# Antibody design against a Nostocales aspartic protease family protein

The target was a retroviral-like aspartic protease family protein from Nostocales, possibly a single domain of it.

Target sequence: MLRIYETEALVDTGAVRTVLPMSIALELGLRIRGQQIAQYANGNEESIGVTEPVIIELVGREITEATLVTGNIVLIGQTVLETLDLLVDCRNQRLLPNPEHPNYPVMRI

Starting antibody Fv: VH: EVQLVESGPGLVKPSETLSLTCTVSRFSMEDYFLTWIRQPPGKGLEWIGGILSDGFTLYSSWAKSRVTISVDTSKNQFSLKLSSVTAADTAVYYCARFNFLGGSGSAGIDLWGQGTLVTVSS VL: DIQMTQSPSSLSASVGDRVTITCQSIKSDDSLYFGWYQQKPGKAPKLLIYEASNLQSGVPSRFSGSGSGTDFTLTISSLQPEDFATYYCAGFDSSSRSYTFGQGTKVEIK

In silico complex, binder last:
């Protein structure tokens, strides 16, 4: 069964990976397929679950990516932005297609 | 030491609502799924459901119509209400924490309260 | 909710015997949340084995778990008098978002 969850998300260009709260992971029925140890600046460590791949749709584009499970909001990480070739419009608080390739995403490899 | 302690009335009349509170100490409720399990005398364990600190709940299929679980993080408490009780609801009720992440802790229900017997009788 | 079926329902064994308890689920599930619990009379259950095969801290090494998919096994390599208890398997099914215990296996020491 494919479940869909629509939500507002915070775009975090300083984060590599996309993050979901546990409540959203459970709502979607996602399996936790692994764990990562995250280390905070103070040296404390926390284990963070990694989901099975999820489809992330933004601005009419989609990517399939495993996500981290932590926190209380959805954070869109840099990997998603780069793969979907989206730019952050900070003045209008929105995501836009890269104007050099407005009709299709281009990812450097 | 980390603890979960159940409290509430030990006797409930038929058709009324069973109400229990679990008080949590020395661990953060935000890190766990907080759950209720019951065990009728001489019988096996039954998972009832649980709650995340943000209010998200899951219930077993039998519990969905009769059970409400809630959380009050300011009091370090979560609660169980089971409506329209019958003698079949007589059981020891446990509160517990469920570690969904499994990283530095054990995946599953790694800490249980001592349990409280609730008897449904007229 | 998934079904979890344990075998046997009860058994009697002597101190030093190897004891094997099995648990079968109807549905193939991820072993991350599969576990074994021990409950002694009058006490709360305690987690013995998590993630199907990992020994919980403080649990004697004579206990072990194995299996994946729908078939799981708890083994006590050399039964001790303090192992008199009822044992439960349990698992979480992500698609139905429910946790389920098996019906239990009572282990009696001869």
């Amino acid at each position: 069964m494919l479940r869909i969850y629509e939500t507002e998300a915070l775009v975090d260009t300083g984060a590599v990976r996309t993050v979901l709260p546990m409540s959203i992971a459970l709502e979607l029925g996602l399996r936790i397929r692994g764990q990562q140890i995250a280390q905070y600046a103070n040296g404390n460590e926390e284990s963070i679950g990694v989901t099975e791949p999820v489809i992330i749709e933004l601005v009419g584009r989609e990517i399939t990516e495993a996500t981290l499970v932590t926190g209380n909001i959805v954070l869109i990480g840099q990997t998603v932005l780069e793969t979907l070739d989206l730019l952050v419009d900070c003045r209008n608080q929105r995501l836009l297609p890269n104007p050099e390739h407005p009709n299709y995403p281009v990812m450097r490899i | 030491e980390v603890q979960l302690v159940e409290s509430g009335p030990g006797l409930v009349k038929p058709s009324e609502t069973l109400s229990l509170t679990c008080t949590v100490s020395r661990f953060s409720m935000e890190d766990y799924f907080l759950t209720w399990i019951r065990q009728p005398p001489g019988k096996g364990l039954e998972w009832i459901g649980g709650i995340l600190s943000d209010g998200f709940t899951l219930y077993s299929s039998w519990a969905k119509s009769r059970v409400t679980i809630s959380v009050d993080t300011s009091k370090n408490q979560f609660s169980l209400k089971l409506s329209s009780v019958t003698a079949a609801d007589t059981a020891v009720y446990y509160c517990a924490r469920f570690n969904f992440l499994g990283g530095s802790g054990s995946a599953g229900i790694d800490l249980w309260g001592q349990g409280t017997l609730v008897t449904v009788s007229s | 909710d998934i079904q979890m079926t344990q075998s046997p329902s009860s058994l009697s064994a002597s101190v030093g015997d190897r004891v094997t308890i099995t648990c079968q689920s109807i549905k193939s599930d991820d072993s991350l949340y599969f576990g074994w619990y021990q409950q002694k009379p009058g006490k709360a259950p305690k987690l013995l084995i998590y993630e199907a095969s990992n020994l919980q801290s403080g649990v004697p090494s004579r206990f072990s778990g194995s299996g994946s998919g729908t078939d799981f096994t708890l083994t006590i390599s050399s039964l001790q008098p303090e192992d008199f208890a009822t044992y439960y398997c349990a698992g979480f099914d992500s698609s139905s978002r429910s946790y389920t215990f098996g019906q239990g296996t009572k282990v009696e020491i001869k």

The site spanned helical residues M22, S23, L26 and E27, the loop from G29 to I32, and nearby R3, Q35 and V69. Antibody residues are marked heavy or light and numbered sequentially along each chain; unmarked residues belong to the target. All structures and outcomes here came from computation, and none was measured. Each candidate was built on and compared with the incumbent, the best design up to that point.

## Candidate 1

Heavy D54E + heavy F56A + light D29Q was predicted to hurt binding badly. Heavy D54 had hydrogen-bonded to S23, heavy F56 had lain against S23, L26 and E27, and light D29 had only grazed R31. The variant could not be placed reliably. Losing the ring over the helix was a plausible cause, though untested alone.

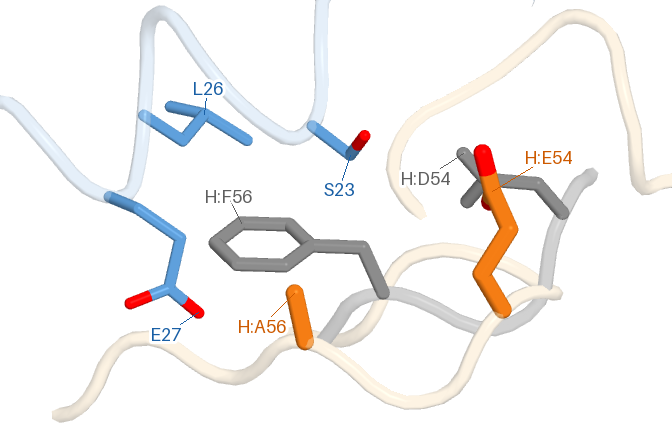
Heavy D54E + heavy F56A near S23, L26 and E27, with old side chains gray, new ones orange and target residues blue. The close-ups each come from a single predicted structure, whose polar contacts are dashed; a bond that most other predictions lack is treated as absent in the text.

## Candidate 2

Bearing heavy L101T + light F92M + light S94D, the binder was expected to bind less strongly. Heavy L101 had touched M22 and V69, light F92 had met L26, and light S94 had rested on R31. No dependable pose emerged. Shortening the leucine and removing the ring may have thinned the hydrophobic contact.

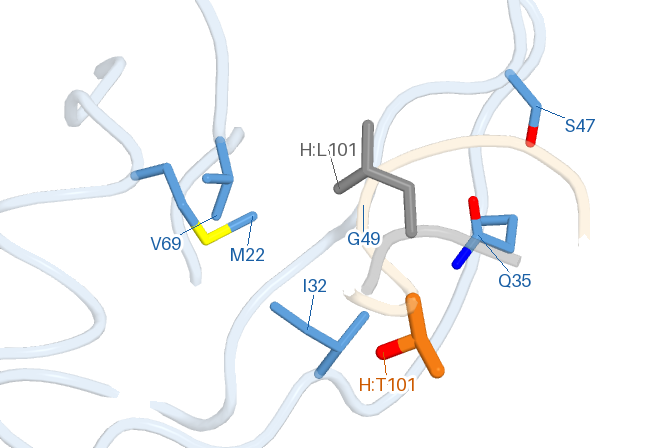
Heavy L101T with M22, Q35, V69 and neighboring target residues.

## Candidate 3

When heavy F56N + heavy F100L + light F92S was introduced, the modelled complex was far weaker. All three phenylalanines had pressed on L26, with heavy F100 also covering M22. The variant's position was uncertain, but smaller or polar replacements probably stripped this greasy patch of its cover.

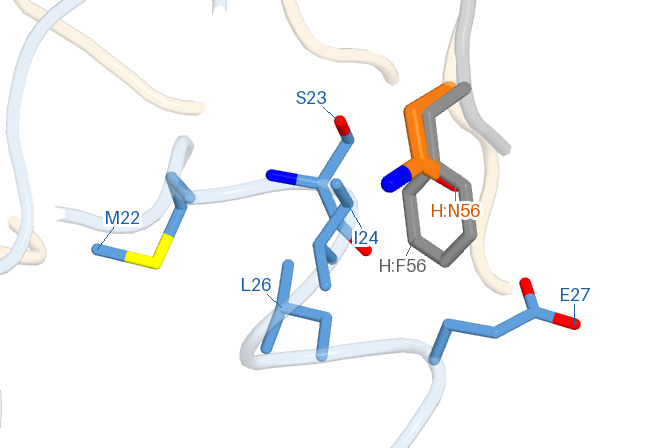
Heavy F56N near S23, L26 and E27, with the variant laid onto the earlier pose.

## Candidate 4

With heavy G102W + light Y33P + light S94T, the binder held the target less firmly in the prediction. Heavy W102 lay against I32 and Q35, where glycine had merely brushed Q35. Light T94 traded contact with R31 for packing and a hydrogen bond to the G29 backbone. Light P33 lost tyrosine's faint touch on I32. These contacts did not explain the decline, although proline may have distorted CDR-L1.

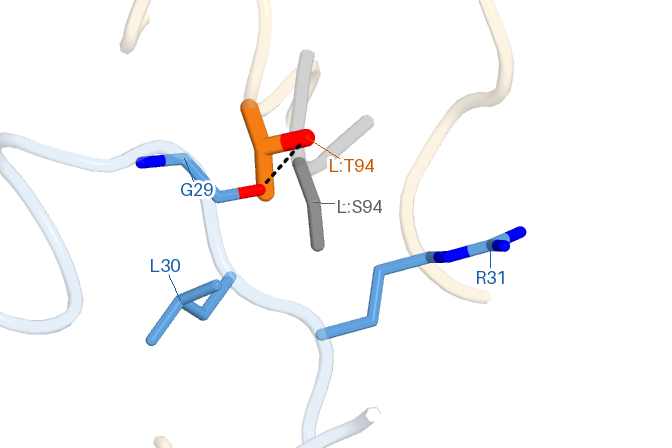
Light S94T beside G29, L30 and R31.

## Candidate 5

With heavy L52F + heavy G102K + light D29E + light R97L installed, the model indicated a far inferior binder. Heavy L52 had sat against M22 and S23, while heavy G102 and light D29 had been peripheral. Light R97 had touched G29 and hydrogen-bonded to the E27 backbone. No convincing pose remained. Leucine lacks arginine's side-chain donors, and phenylalanine might have crowded the helix.

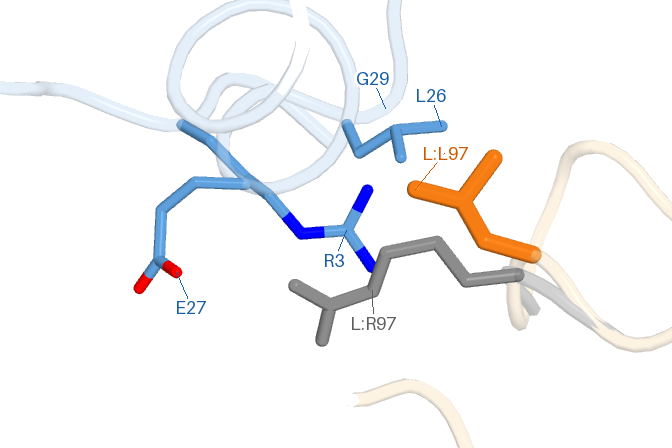
Light R97L near R3, L26, E27 and G29, with the variant laid onto the earlier pose.

## Candidate 6

Light S94W was predicted to help binding, and this candidate became the incumbent. Serine had rested only on R31, whereas tryptophan spread across L26, L30, R31 and I32. The gain belonged to this substitution alone, probably because the broad indole buried nonpolar surface between helix and loop.

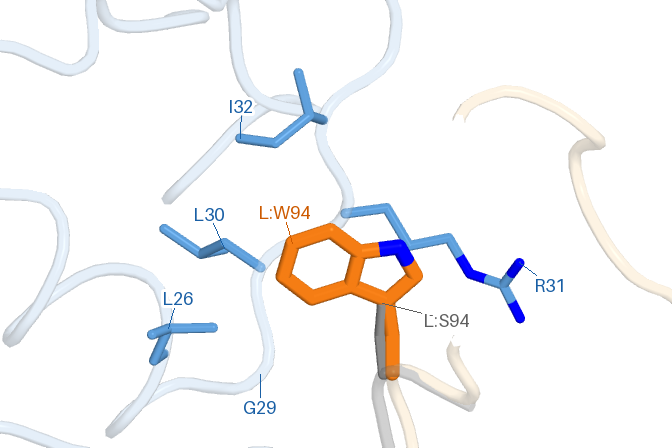
Light S94W among L26, L30, R31 and I32.

## Candidate 7

Bearing heavy L52I + heavy G102E + light D30Y + light L32F, the binder was expected to bind far less strongly. Heavy L52 had contacted M22 and S23, and light L32 had contacted I32. Heavy G102 had skimmed E46 and S47, and light D30 had skimmed R31 and I32. The variant found no reliable placement. An acid added near E46 and another removed near R31 could both have been electrostatically costly.

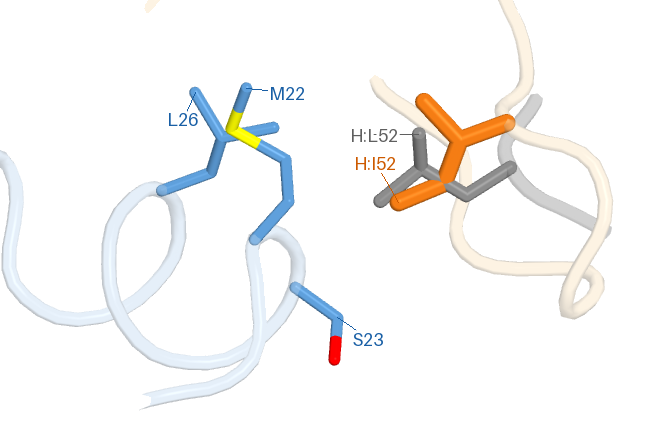
Heavy L52I beside M22, S23 and L26.

## Candidate 8

When heavy D54G + heavy F100M + light F92M was introduced, the computed complex was much weaker. The substitutions removed the side chain bonded to S23 and the rings against M22 and L26, leaving the pose unresolved. Flexible methionine may have been a poor substitute for a flat aromatic face, but the lost hydrogen bond could also have mattered.

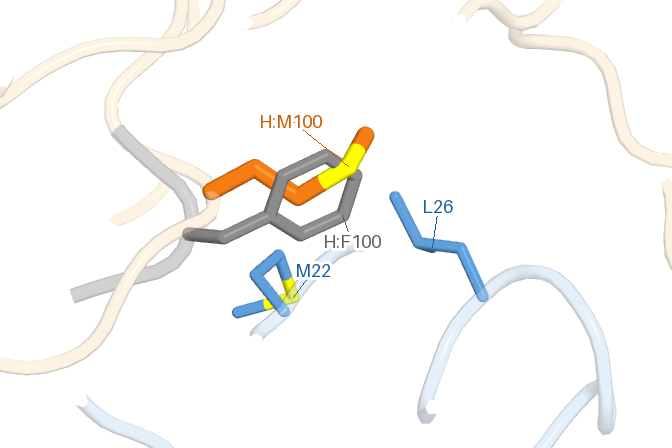
Heavy F100M near M22 and L26, with the variant laid onto the earlier pose.

## Candidate 9

With heavy G102N + light D30Q + light L32W, the predicted hold was less firm. Light W32 kept leucine's I32 contact and reached Q35, heavy N102 stayed marginal near S47, and light Q30 lost its slight contact with R31 and I32. Light D29 gained a salt bridge to R31, but light W94 slipped from L26 and I32 toward G29. That displacement may have outweighed the gains.

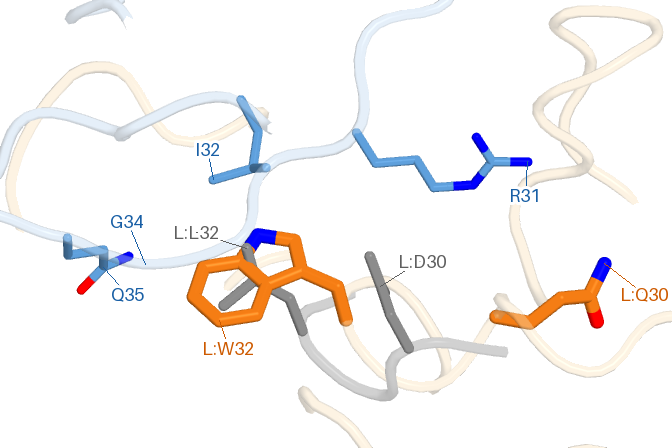
Light L32W + light D30Q near R31, I32 and Q35.

## Candidate 10

With light R97T installed, the binder was modelled as far inferior. Arginine had hydrogen-bonded to the backbones of L26 and E27, despite lying near the like-charged R3. Threonine gave no trustworthy pose. This isolated substitution suggested that a long, positive donor at the helix end was worth more than relief from repulsion.

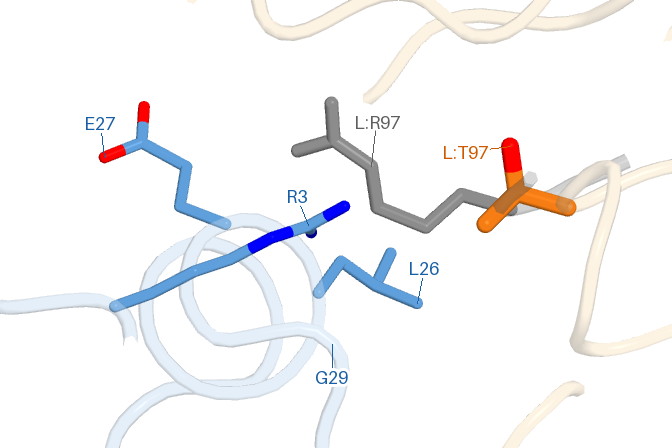
Light R97T with R3, L26, E27 and G29.

## Candidate 11

Heavy D31N + heavy F56Y + light W94T + light R97K was predicted to help binding and replaced the incumbent. Heavy Y56 kept the ring's helix contacts and added a hydrogen bond to E27. Light K97 lost arginine's bond to the L26 backbone but kept that to E27 and formed a salt bridge with it. Light T94 exchanged tryptophan's broad coverage for packing and a hydrogen bond at G29, while heavy N31 newly grazed E46.

Elsewhere, R31 gained a salt bridge from light E51 and a backbone hydrogen bond with light L32. Better pairing of E27 and R31 plausibly drove the gain, though no substitution could be credited individually.

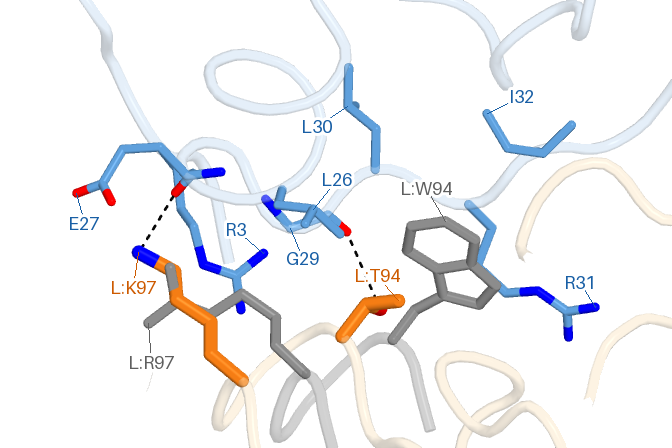
Light W94T + light R97K near R3, E27, G29 and R31.

## Candidate 12

Bearing heavy L101Q + heavy A107R + light S95Q, the binder was expected to bind more strongly, and it became the incumbent. Heavy Q101 retained the backbone bond to Q35 that leucine had by then acquired, touched M22, and hydrogen-bonded to the G49 and V69 backbones. Heavy R107 reached I32 and bonded to Q35, where alanine had made no lasting contact.

Light Q95 kept the backbone bond to R3 and bonded to the G29 backbone as light T94 let go of it. Heavy Y56 also gained a bond to the E27 backbone. Together, the longer polar side chains appeared to satisfy groups their predecessors could not.

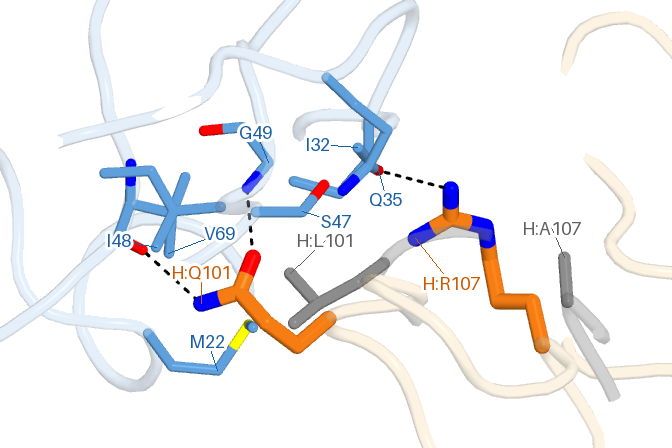
Heavy L101Q + heavy A107R among M22, I32, Q35, G49 and V69.

## Candidate 13

When heavy D54Q + heavy R107F + light D30N + light F92D was introduced, the predicted complex was far weaker. Heavy D54 had bonded to S23, heavy R107 to Q35, and light D30 through backbone to R31 and R33. The variant could not be positioned with confidence. Phenylalanine could not replace arginine's hydrogen bond, and light D92 would have put charge where a ring had covered L26.

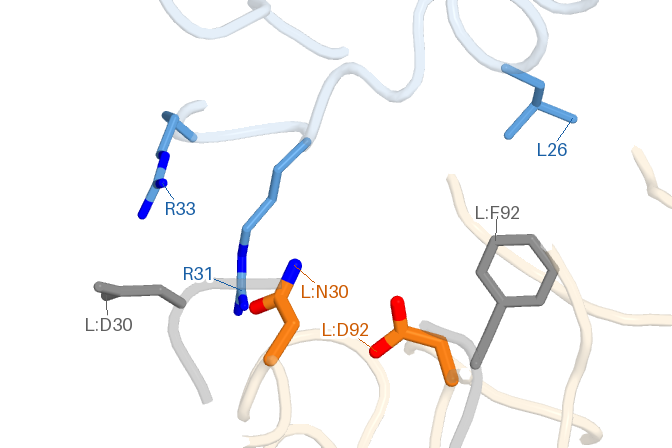
Light D30N + light F92D near L26, R31 and R33, with the variant laid onto the earlier pose.

## Candidate 14

With heavy L52F + heavy Y56F + heavy Q101M, the modelled hold was far less firm. The pose shifted: heavy F52 lost M22, heavy F56 lost S23 and its hydrogen bonds to E27, and heavy M101 abandoned glutamine's contacts for G71. Although light K97 gained L26, heavy R107 left I32 and light D30 released R31 and R33. Removing polar anchors while adding bulk probably unseated the interface.

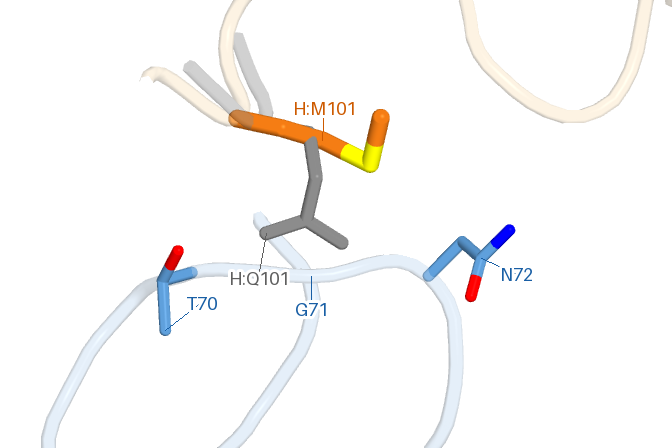
Heavy Q101M near T70, G71 and N72, with the old binder laid onto the new pose.

## The final design

Candidate 12 was the best overall, predicted to bind far better than the start, with a moderately confident interface. It carried heavy D31N + F56Y + L101Q + A107R and light S94T + S95Q + R97K.

Final sequence: VH: EVQLVESGPGLVKPSETLSLTCTVSRFSMENYFLTWIRQPPGKGLEWIGGILSDGYTLYSSWAKSRVTISVDTSKNQFSLKLSSVTAADTAVYYCARFNFQGGSGSRGIDLWGQGTLVTVSS VL: DIQMTQSPSSLSASVGDRVTITCQSIKSDDSLYFGWYQQKPGKAPKLLIYEASNLQSGVPSRFSGSGSGTDFTLTISSLQPEDFATYYCAGFDTQSKSYTFGQGTKVEIK

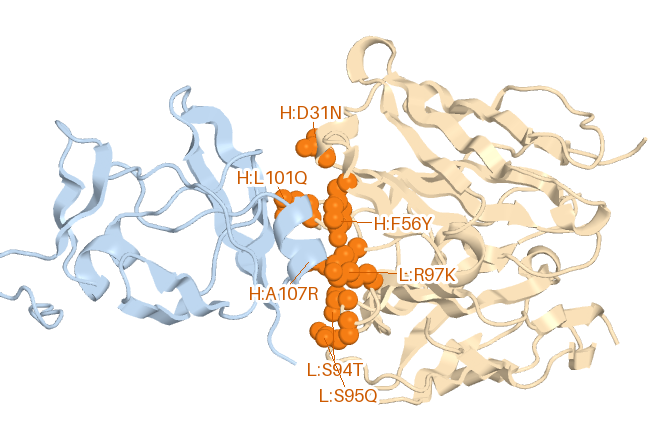
The final complex, with the target pale blue, the binder pale orange and side chains differing from the start as orange spheres.

## What the predictions favored

The predictions favored hydrophobic cover over M22 and L26, supplied by heavy L52, heavy F100, light F92 and an aromatic at heavy 56. Around it they favored polar partners: heavy D54 for S23, heavy Y56 and light K97 for E27, light E51 for R31, and heavy R107 for Q35. Glutamines at heavy 101 and light 95 reached exposed target backbone, while light D30, L32 and Y33 held the stretch from R31 to R33. Light 94 accepted tryptophan or, in the right company, threonine.

The clearest thing to avoid was losing the long, positive side chain at light 97. Candidates that removed the rings around L26 or altered heavy L52, D54 or G102 also consistently fared worse in the models, although those substitutions always came in combinations and their individual costs remained unknown.